User: The target is a response regulatory domain-containing protein.

Target sequence: MRSLKVLILEPDPYQLMALHQMFNAVGIYDVLTSSSLASARRSLAHRAMIDIAICDPLLSGGEGIALIRQLAERQEARAVILLGRAPPGLHSDLEALLQEHELQLLGRLHTPVSAVLMRAMLDSYLMTVRHPARA

Starting minibinder: MRVEEFVRRDRPTAREIRRLIISNIIKFLEIARLFLKKIFSDDDDGEESERRKREALRQFLEYARNFLKNIEDLKKALKEVEEEERR

Structure prediction before any mutation:
Amino acid sequence: MRSLKVLILEPDPYQLMALHQMFNAVGIYDVLTSSSLASARRSLAHRAMIDIAICDPLLSGGEGIALIRQLAERQEARAVILLGRAPPGLHSDLEALLQEHELQLLGRLHTPVSAVLMRAMLDSYLMTVRHPARA
Amino acid sequence: MRVEEFVRRDRPTAREIRRLIISNIIKFLEIARLFLKKIFSDDDDGEESERRKREALRQFLEYARNFLKNIEDLKKALKEVEEEERR
Repeated sequence: MRSLKVLILEPDPYQLMALHQMFNAVGIYDVLTSSSLASARRSLAHRAMIDIAICDPLLSGGEGIALIRQLAERQEARAVILLGRAPPGLHSDLEALLQEHELQLLGRLHTPVSAVLMRAMLDSYLMTVRHPARA
Repeated sequence: MRVEEFVRRDRPTAREIRRLIISNIIKFLEIARLFLKKIFSDDDDGEESERRKREALRQFLEYARNFLKNIEDLKKALKEVEEEERR
């Protein structure tokens, strides 16, 4: 059985640091931290599939949406966590895109990121995508 | 299943643990470089900017401390798995 694989796209080093620490605190060490879309894409090119991707869909230059679309269309992730707020229209469009490609939306996290909410999303992921430990 | 139970049941190989140690050290160094670069590139002068820099440094030190603890935990796990694989 392999550990959970997480990809984080976050340009703000303050928030990237906090997210990296938060996953490590719950015992998830296979964390691909990226501060740019280009870096995230390089990390994905070296991996077959990740479990969870985390990014803000409103990242400037359309980088957040571009990553989410790539993950969905290329089946490179099983689930997504959205950082921050999205307008209702964008949220609905993202849900449709994710559902079309069977990419699960686990939920939304706001800053400062809550460890309790993050753990709840991880528990939900483990129930829905069936990653049992060595069963 | 709770994530804590999933993590406890995970049994990585020594090779996998070594990879995780190395990758986490590299990611720590990359994040530290970006973080310190951001602190020193802030041109705003004032009480609020100074307060943000102090808070940022406190959080970086906490991150570094927790990172070192996590590496020690991984090193301990590596030693245990290496003993099992040698048998």

Advisor: None of these binders has been made or tested, so all structures and binding effects are predictions.

User: Do the binder substitutions R11E and F60M undermine what the starting design does well?

Advisor: Yes, they badly undermine predicted binding. Binder F60 rests against target M17, which M60 only grazes, while loop position 11 has no steady contact either way. The binder shifts, and its V3 leaves target L122, D123 and L126. Losing the ring may matter, but neither substitution is isolated.

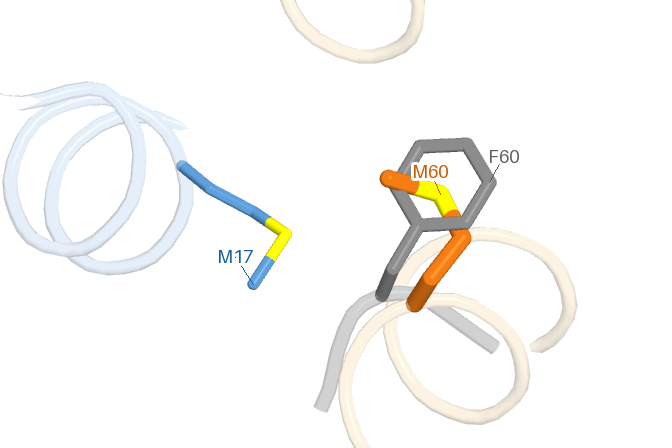
F60M beside target M17, with the old side chain gray, the new one orange and the target blue. These views use one predicted model apiece and draw its polar contacts as dashes; the text goes by what most predictions agree on, which may be fewer bonds.

User: Would F6V, N24Y, F28Q and I31L give me a better binder?

Advisor: No, a far worse one is predicted, and it cannot be placed reliably. Originally, binder F6 touches target S3, L4 and L126, binder N24 hydrogen-bonds to target H20 and Y29, and binder F28 skims H20. Binder I31 nestles among target L16, M17, H20 and T33. Reshaping so much probably spoils the fit.

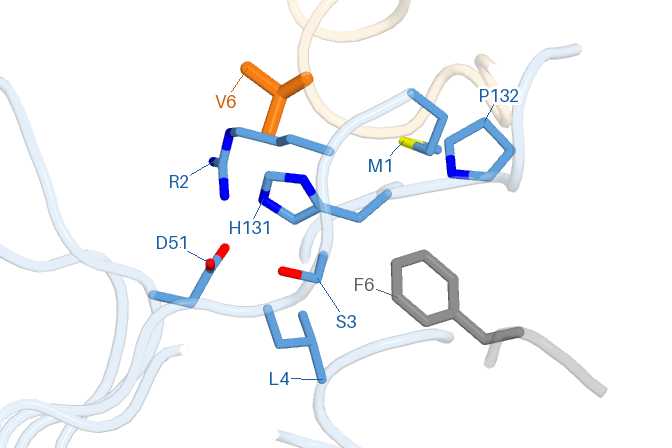
F6V overlaid on the earlier pose, near target S3 and L4.

User: Are L34T, K38N, N70M and L74Y bad news for binding?

Advisor: Yes, very bad news for predicted binding, with the placement left uncertain. Binder L34 and K38 originally meet target P13, and binder N70 and L74 meet target Y29. Asparagine cannot keep K38's salt bridge to target D12, which may contribute.

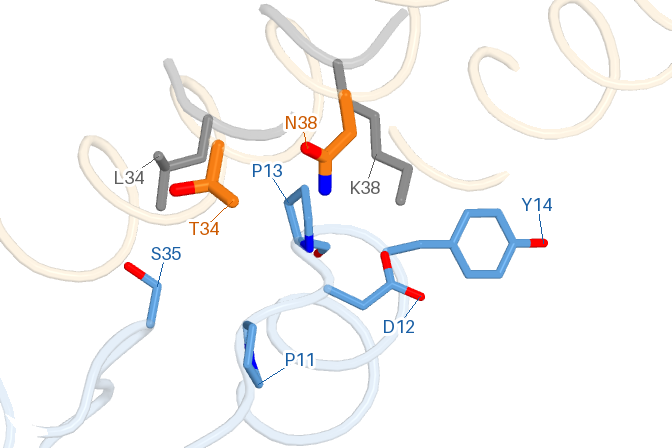
K38N and L34T overlaid on the earlier pose, near target D12 and P13.

User: Is the variant with F28S, F60W, N66G and L74W a stronger binder?

Advisor: No, it is computed to be much weaker. Binder W60 only brushes target M17, and G66 gives up target Q21. Binder S28 still skims target H20, and W74 still meets target Y29. The binder shifts, its V3 losing contacts and its F6 gaining Y29. Looser packing along its third helix is a possible cause.

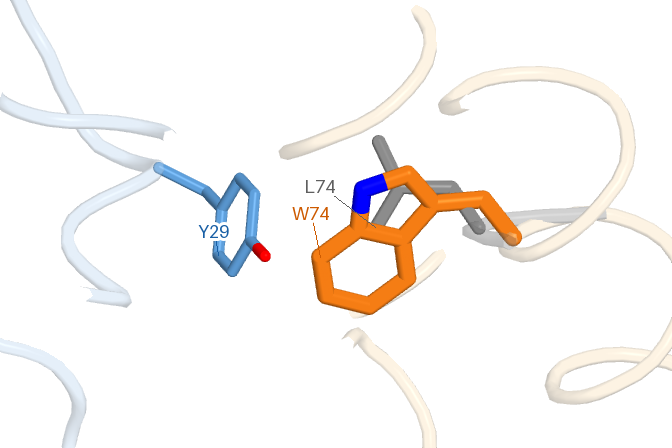
L74W beside target Y29.

User: With V3E, E55V, A56I and Y63L, does the binder hold on as well as before?

Advisor: No, its expected hold is far poorer, and no dependable arrangement emerges. Binder Y63 lies across target M17, H20 and Q21, with a hydrogen bond to H20 that leucine cannot make. V3E also puts charge where valine meets target L122 and L126. Either could hurt, as could added bulk at binder 56, beside target Y14. Binder E55 has no steady contact.

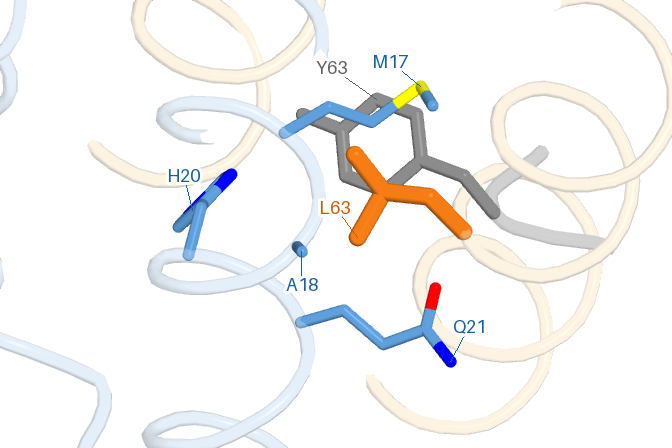
Y63L overlaid on the earlier pose, near target M17, H20 and Q21.

User: Do N24Q and A56G damage the interface?

Advisor: No, predicted binding benefits, making this the best design so far, and both carry forward. In the binder's second helix, the longer Q24 keeps the hydrogen bond to target Y29's backbone but loses the one to H20. Binder G56 hardly reaches target Y14, which alanine rests against.

The binder shifts, bringing its R2 to target A25, its V3 to target Y29 and its E5 into a salt bridge with target R119. This reseating may explain the gain. V3 again loses its original contacts, so that loss alone is unlikely to explain the earlier setbacks.

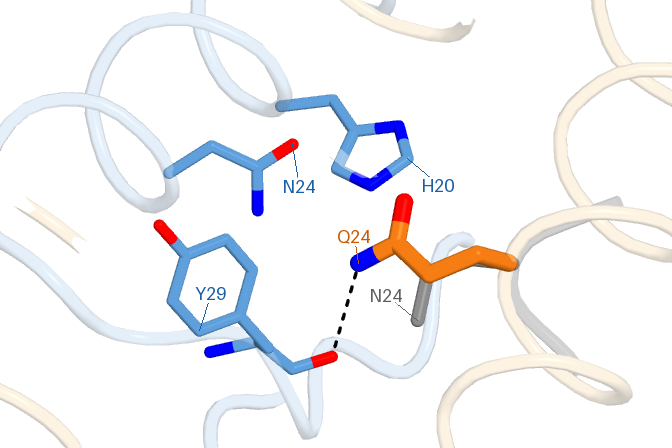
N24Q with target H20, N24 and Y29.

User: Do F6I, L20Y, S23D and K27S undermine the best design so far?

Advisor: Yes, modelled binding is worse. Binder position 6 trades target S3, G27 and Y29 for L126, while Y20 keeps leucine's partners. Binder S27 hydrogen-bonds to target T33, whose backbone the lysine reaches. Binder D23 gains a salt bridge with target R47 but sits near target D30, where repulsion may offset it.

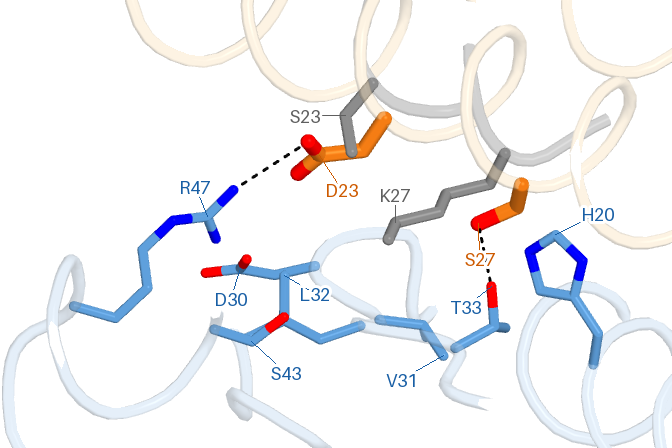
K27S and S23D with target D30, T33 and R47.

User: Would E16I, R19G, Q24S and L34W give me a better binder than I have now?

Advisor: No, a much worse one is expected, with no trustworthy placement. Binder E16 is peripheral, but glycine removes binder R19's salt bridge with target D30. Binder S24 may be too short to reach target Y29's backbone, and W34 may crowd target P13.

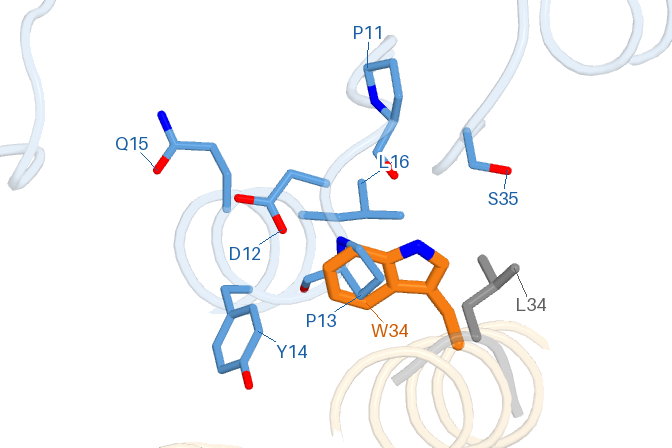
L34W overlaid on the earlier pose, near target P13 and S35.

User: Are R9A, D10N, R11P and I31G bad news?

Advisor: Yes, predicted binding falls sharply. The binder shifts, and its A9 loses arginine's hydrogen bonds to the backbone of target V26 and G27. Binder position 10 moves from target S3 and L4 to target M1, which binder P11 grazes. Binder G31 abandons target L16, M17 and T33, plausibly leaving a hydrophobic gap.

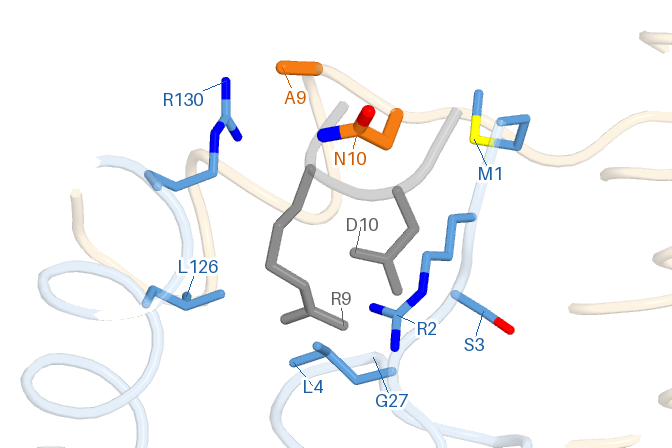
R9A and D10N with target M1, S3, L4 and G27.

User: Is the variant with R19K, K27A, D42E and N70D stronger?

Advisor: No, it is predicted to be about equivalent, so it is not kept. Binder K19 loses both attraction to target D30 and repulsion from target K5 and R47, which may cancel out. Binder A27 drops the hydrogen bond to target T33, and position 70 switches its hydrogen bond from target N24 to Y29. Binder loop position 42 stays out of contact.

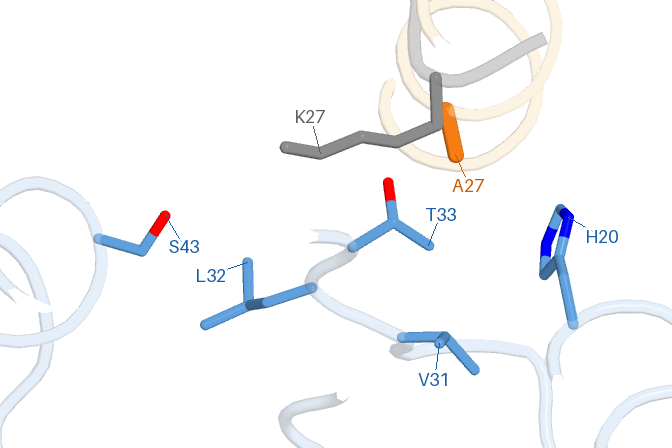
K27A with target H20, V31 and T33.

User: With D10G, I31E, F35M and D42Q, does the binder still hold on as well?

Advisor: No, its computed hold is far weaker and its position unresolved. I31E brings charge to the patch around target L16 and M17, probably at a cost. F35M removes a ring lying against target P13, Y14 and M17. Binder D10, beside target S3 and L4, loses its side chain, while D42 has no contact to lose.

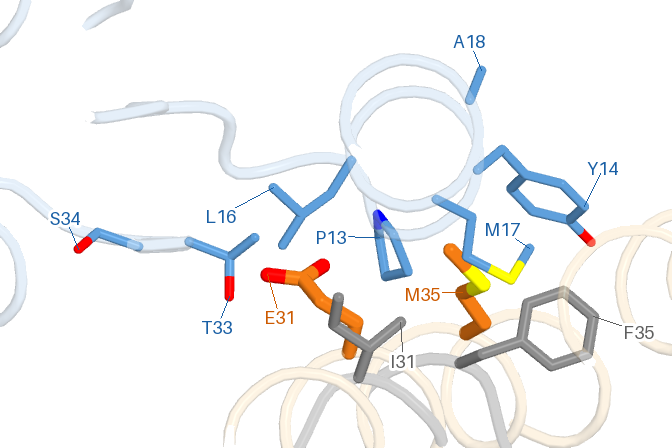
I31E and F35M overlaid on the earlier pose, near target P13, Y14, L16 and M17.

User: Do D10N and N70R damage the interface?

Advisor: Yes, binding is predicted to suffer greatly. Binder N10 stays against target S3 but loses the hydrogen bond to L4's backbone, and binder R70 keeps target N24 and Y29. The binder's R2, E5 and R9 lose contacts, while its M1 gains one. These changes do not clearly explain so large a drop.

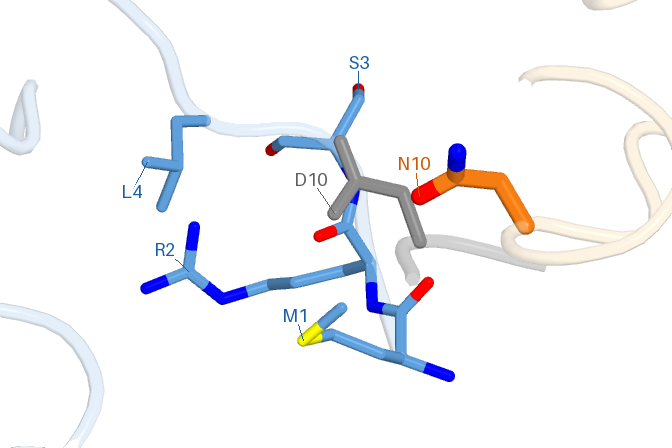
D10N with target S3 and L4.

User: Do L20N, L34W, Q59L and N70L undermine the best design so far?

Advisor: Yes, severely in the prediction, which finds no reliable placement. Leucines cannot reproduce the side-chain hydrogen bonds from binder Q59 to target Y14's backbone and from binder N70 to target N24. Binder N20 may sit poorly against target Y29 and D30, and W34 may again crowd target P13.

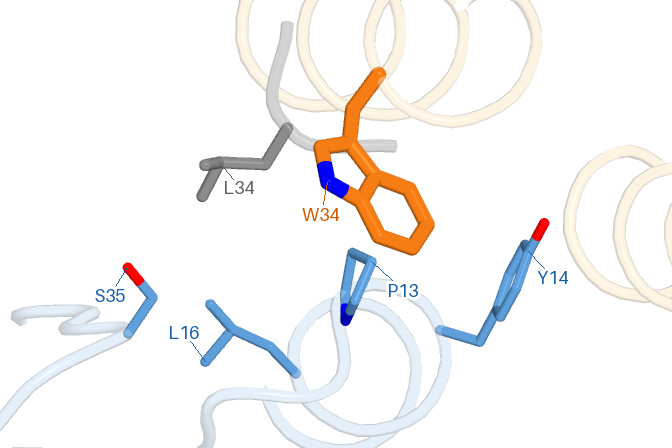
L34W with target P13, L16 and S35.

User: Would D10K, I22R, K27A and R65E give me a better binder?

Advisor: Yes, a better one is predicted, and all four carry forward into the best design so far. Binder A27 sits against target T33 in place of lysine's hydrogen bond. Binder K10 leaves target S3 and L4 and only grazes target M1, while positions 22 and 65 stay out of contact.

The binder's own M1 gains backbone hydrogen bonds with target A25 and Y29 and leans on G27, which may help. No single substitution earns the credit, and K27A also appears in an equivalent variant. Binder R2, E5 and R9 lose contacts here too, so those look dispensable.

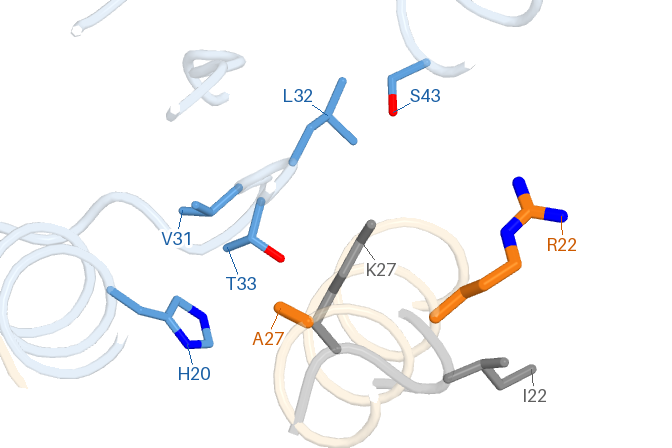
K27A and I22R with target H20, V31 and T33.

User: Are F6L, E16P, I31Q and F60Y bad news for binding?

Advisor: Yes, expected binding is far worse, and the new contacts are too uncertain to read. Beforehand, binder F6 meets target Y29, binder I31 meets target L16, M17 and H20, and binder F60 shares M17. Polar groups may suit that greasy patch poorly, and proline could distort the binder's second helix.

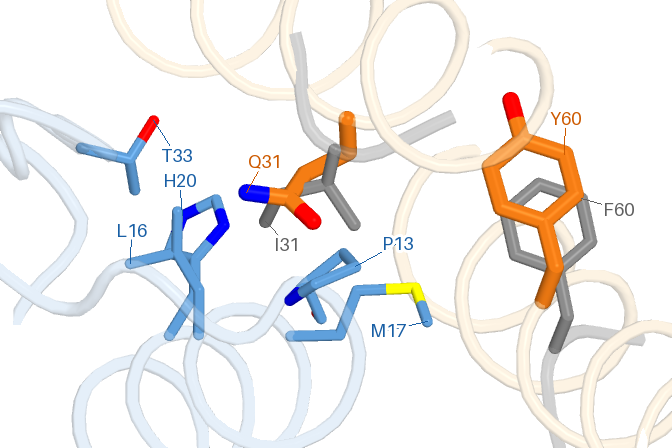
I31Q and F60Y with target L16, M17 and H20.

User: Is the variant with E16R, L34M, Y63E and N70L stronger?

Advisor: No, it is modelled as much weaker. Binder M34 adds target P11 and L16 to P13 and S35, binder L70 settles against target N24 and Y29, and binder R16 stays peripheral. Binder E63 hydrogen-bonds to target H20 and Q21 but loses tyrosine's packing against H20. The contacts explain little, though a charge beside target M17 may be costly.

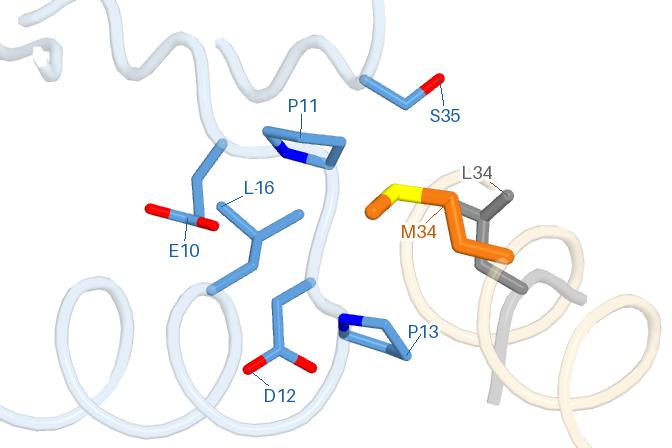
L34M with target P11, P13, L16 and S35.

User: With F6L, E16D, Q59N and Y63R, does the binder hold on as well as before?

Advisor: No, its predicted hold is far poorer, with no clear placement. Binder E16 and Q59 only skim the target beforehand, so the likelier causes are the lost rings of binder F6, against target Y29, and binder Y63, against target M17, H20 and Q21.

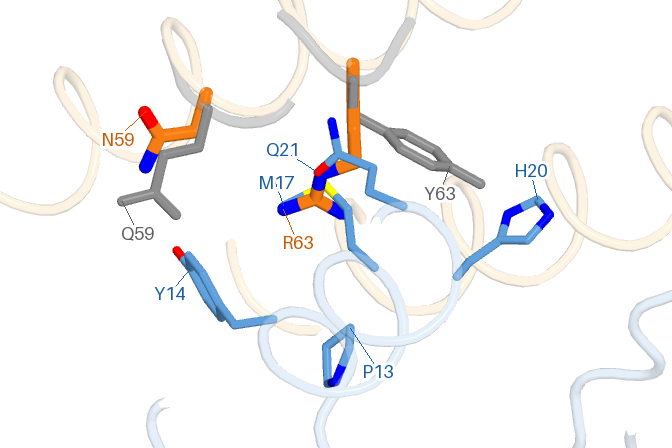
Y63R and Q59N overlaid on the earlier pose, near target M17, H20 and Q21.

User: Which design is best overall?

Advisor: The one carrying D10K, I22R, N24Q, K27A, A56G and R65E. It is predicted to bind far better than the start, with a confidently modelled interface.

Its sequence: MRVEEFVRRKRPTAREIRRLIRSQIIAFLEIARLFLKKIFSDDDDGEESERRKREGLRQFLEYAENFLKNIEDLKKALKEVEEEERR

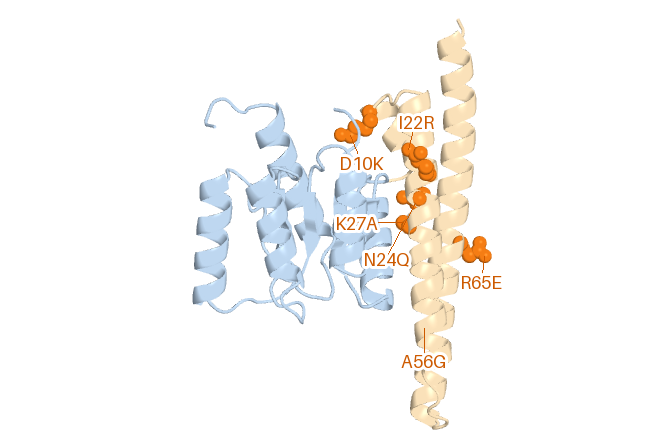
The whole final complex, with the target pale blue, the binder pale orange and side chains that differ from the start as orange spheres.

User: What does this target want from a binder?

Advisor: The predictions favor hydrophobic and aromatic cover for the target helix bearing P13, Y14, L16, M17, H20 and Q21. Binder I31, L34, F35, F60 and Y63 supply it, helped by K38's long side chain, and Y63 also hydrogen-bonds to H20.

Around target Y29, they favor nonpolar binder V3, F6 and L20, backbone hydrogen bonds from binder M1 and V3, and an amide at binder 24, where glutamine reaches target H20, N24 and Y29's backbone. Small residues fit nearby, with binder S23 hydrogen-bonding to target D30 and binder A27 against target T33.

Every variant combines substitutions, so rules for single positions remain inferences. Within that limit, the predictions favor keeping the binder's rings at 6, 35, 60 and 63 unchanged, and avoiding glycine or polar residues at 31, tryptophan at 34, charge at 63 and an acidic side chain beside target D30.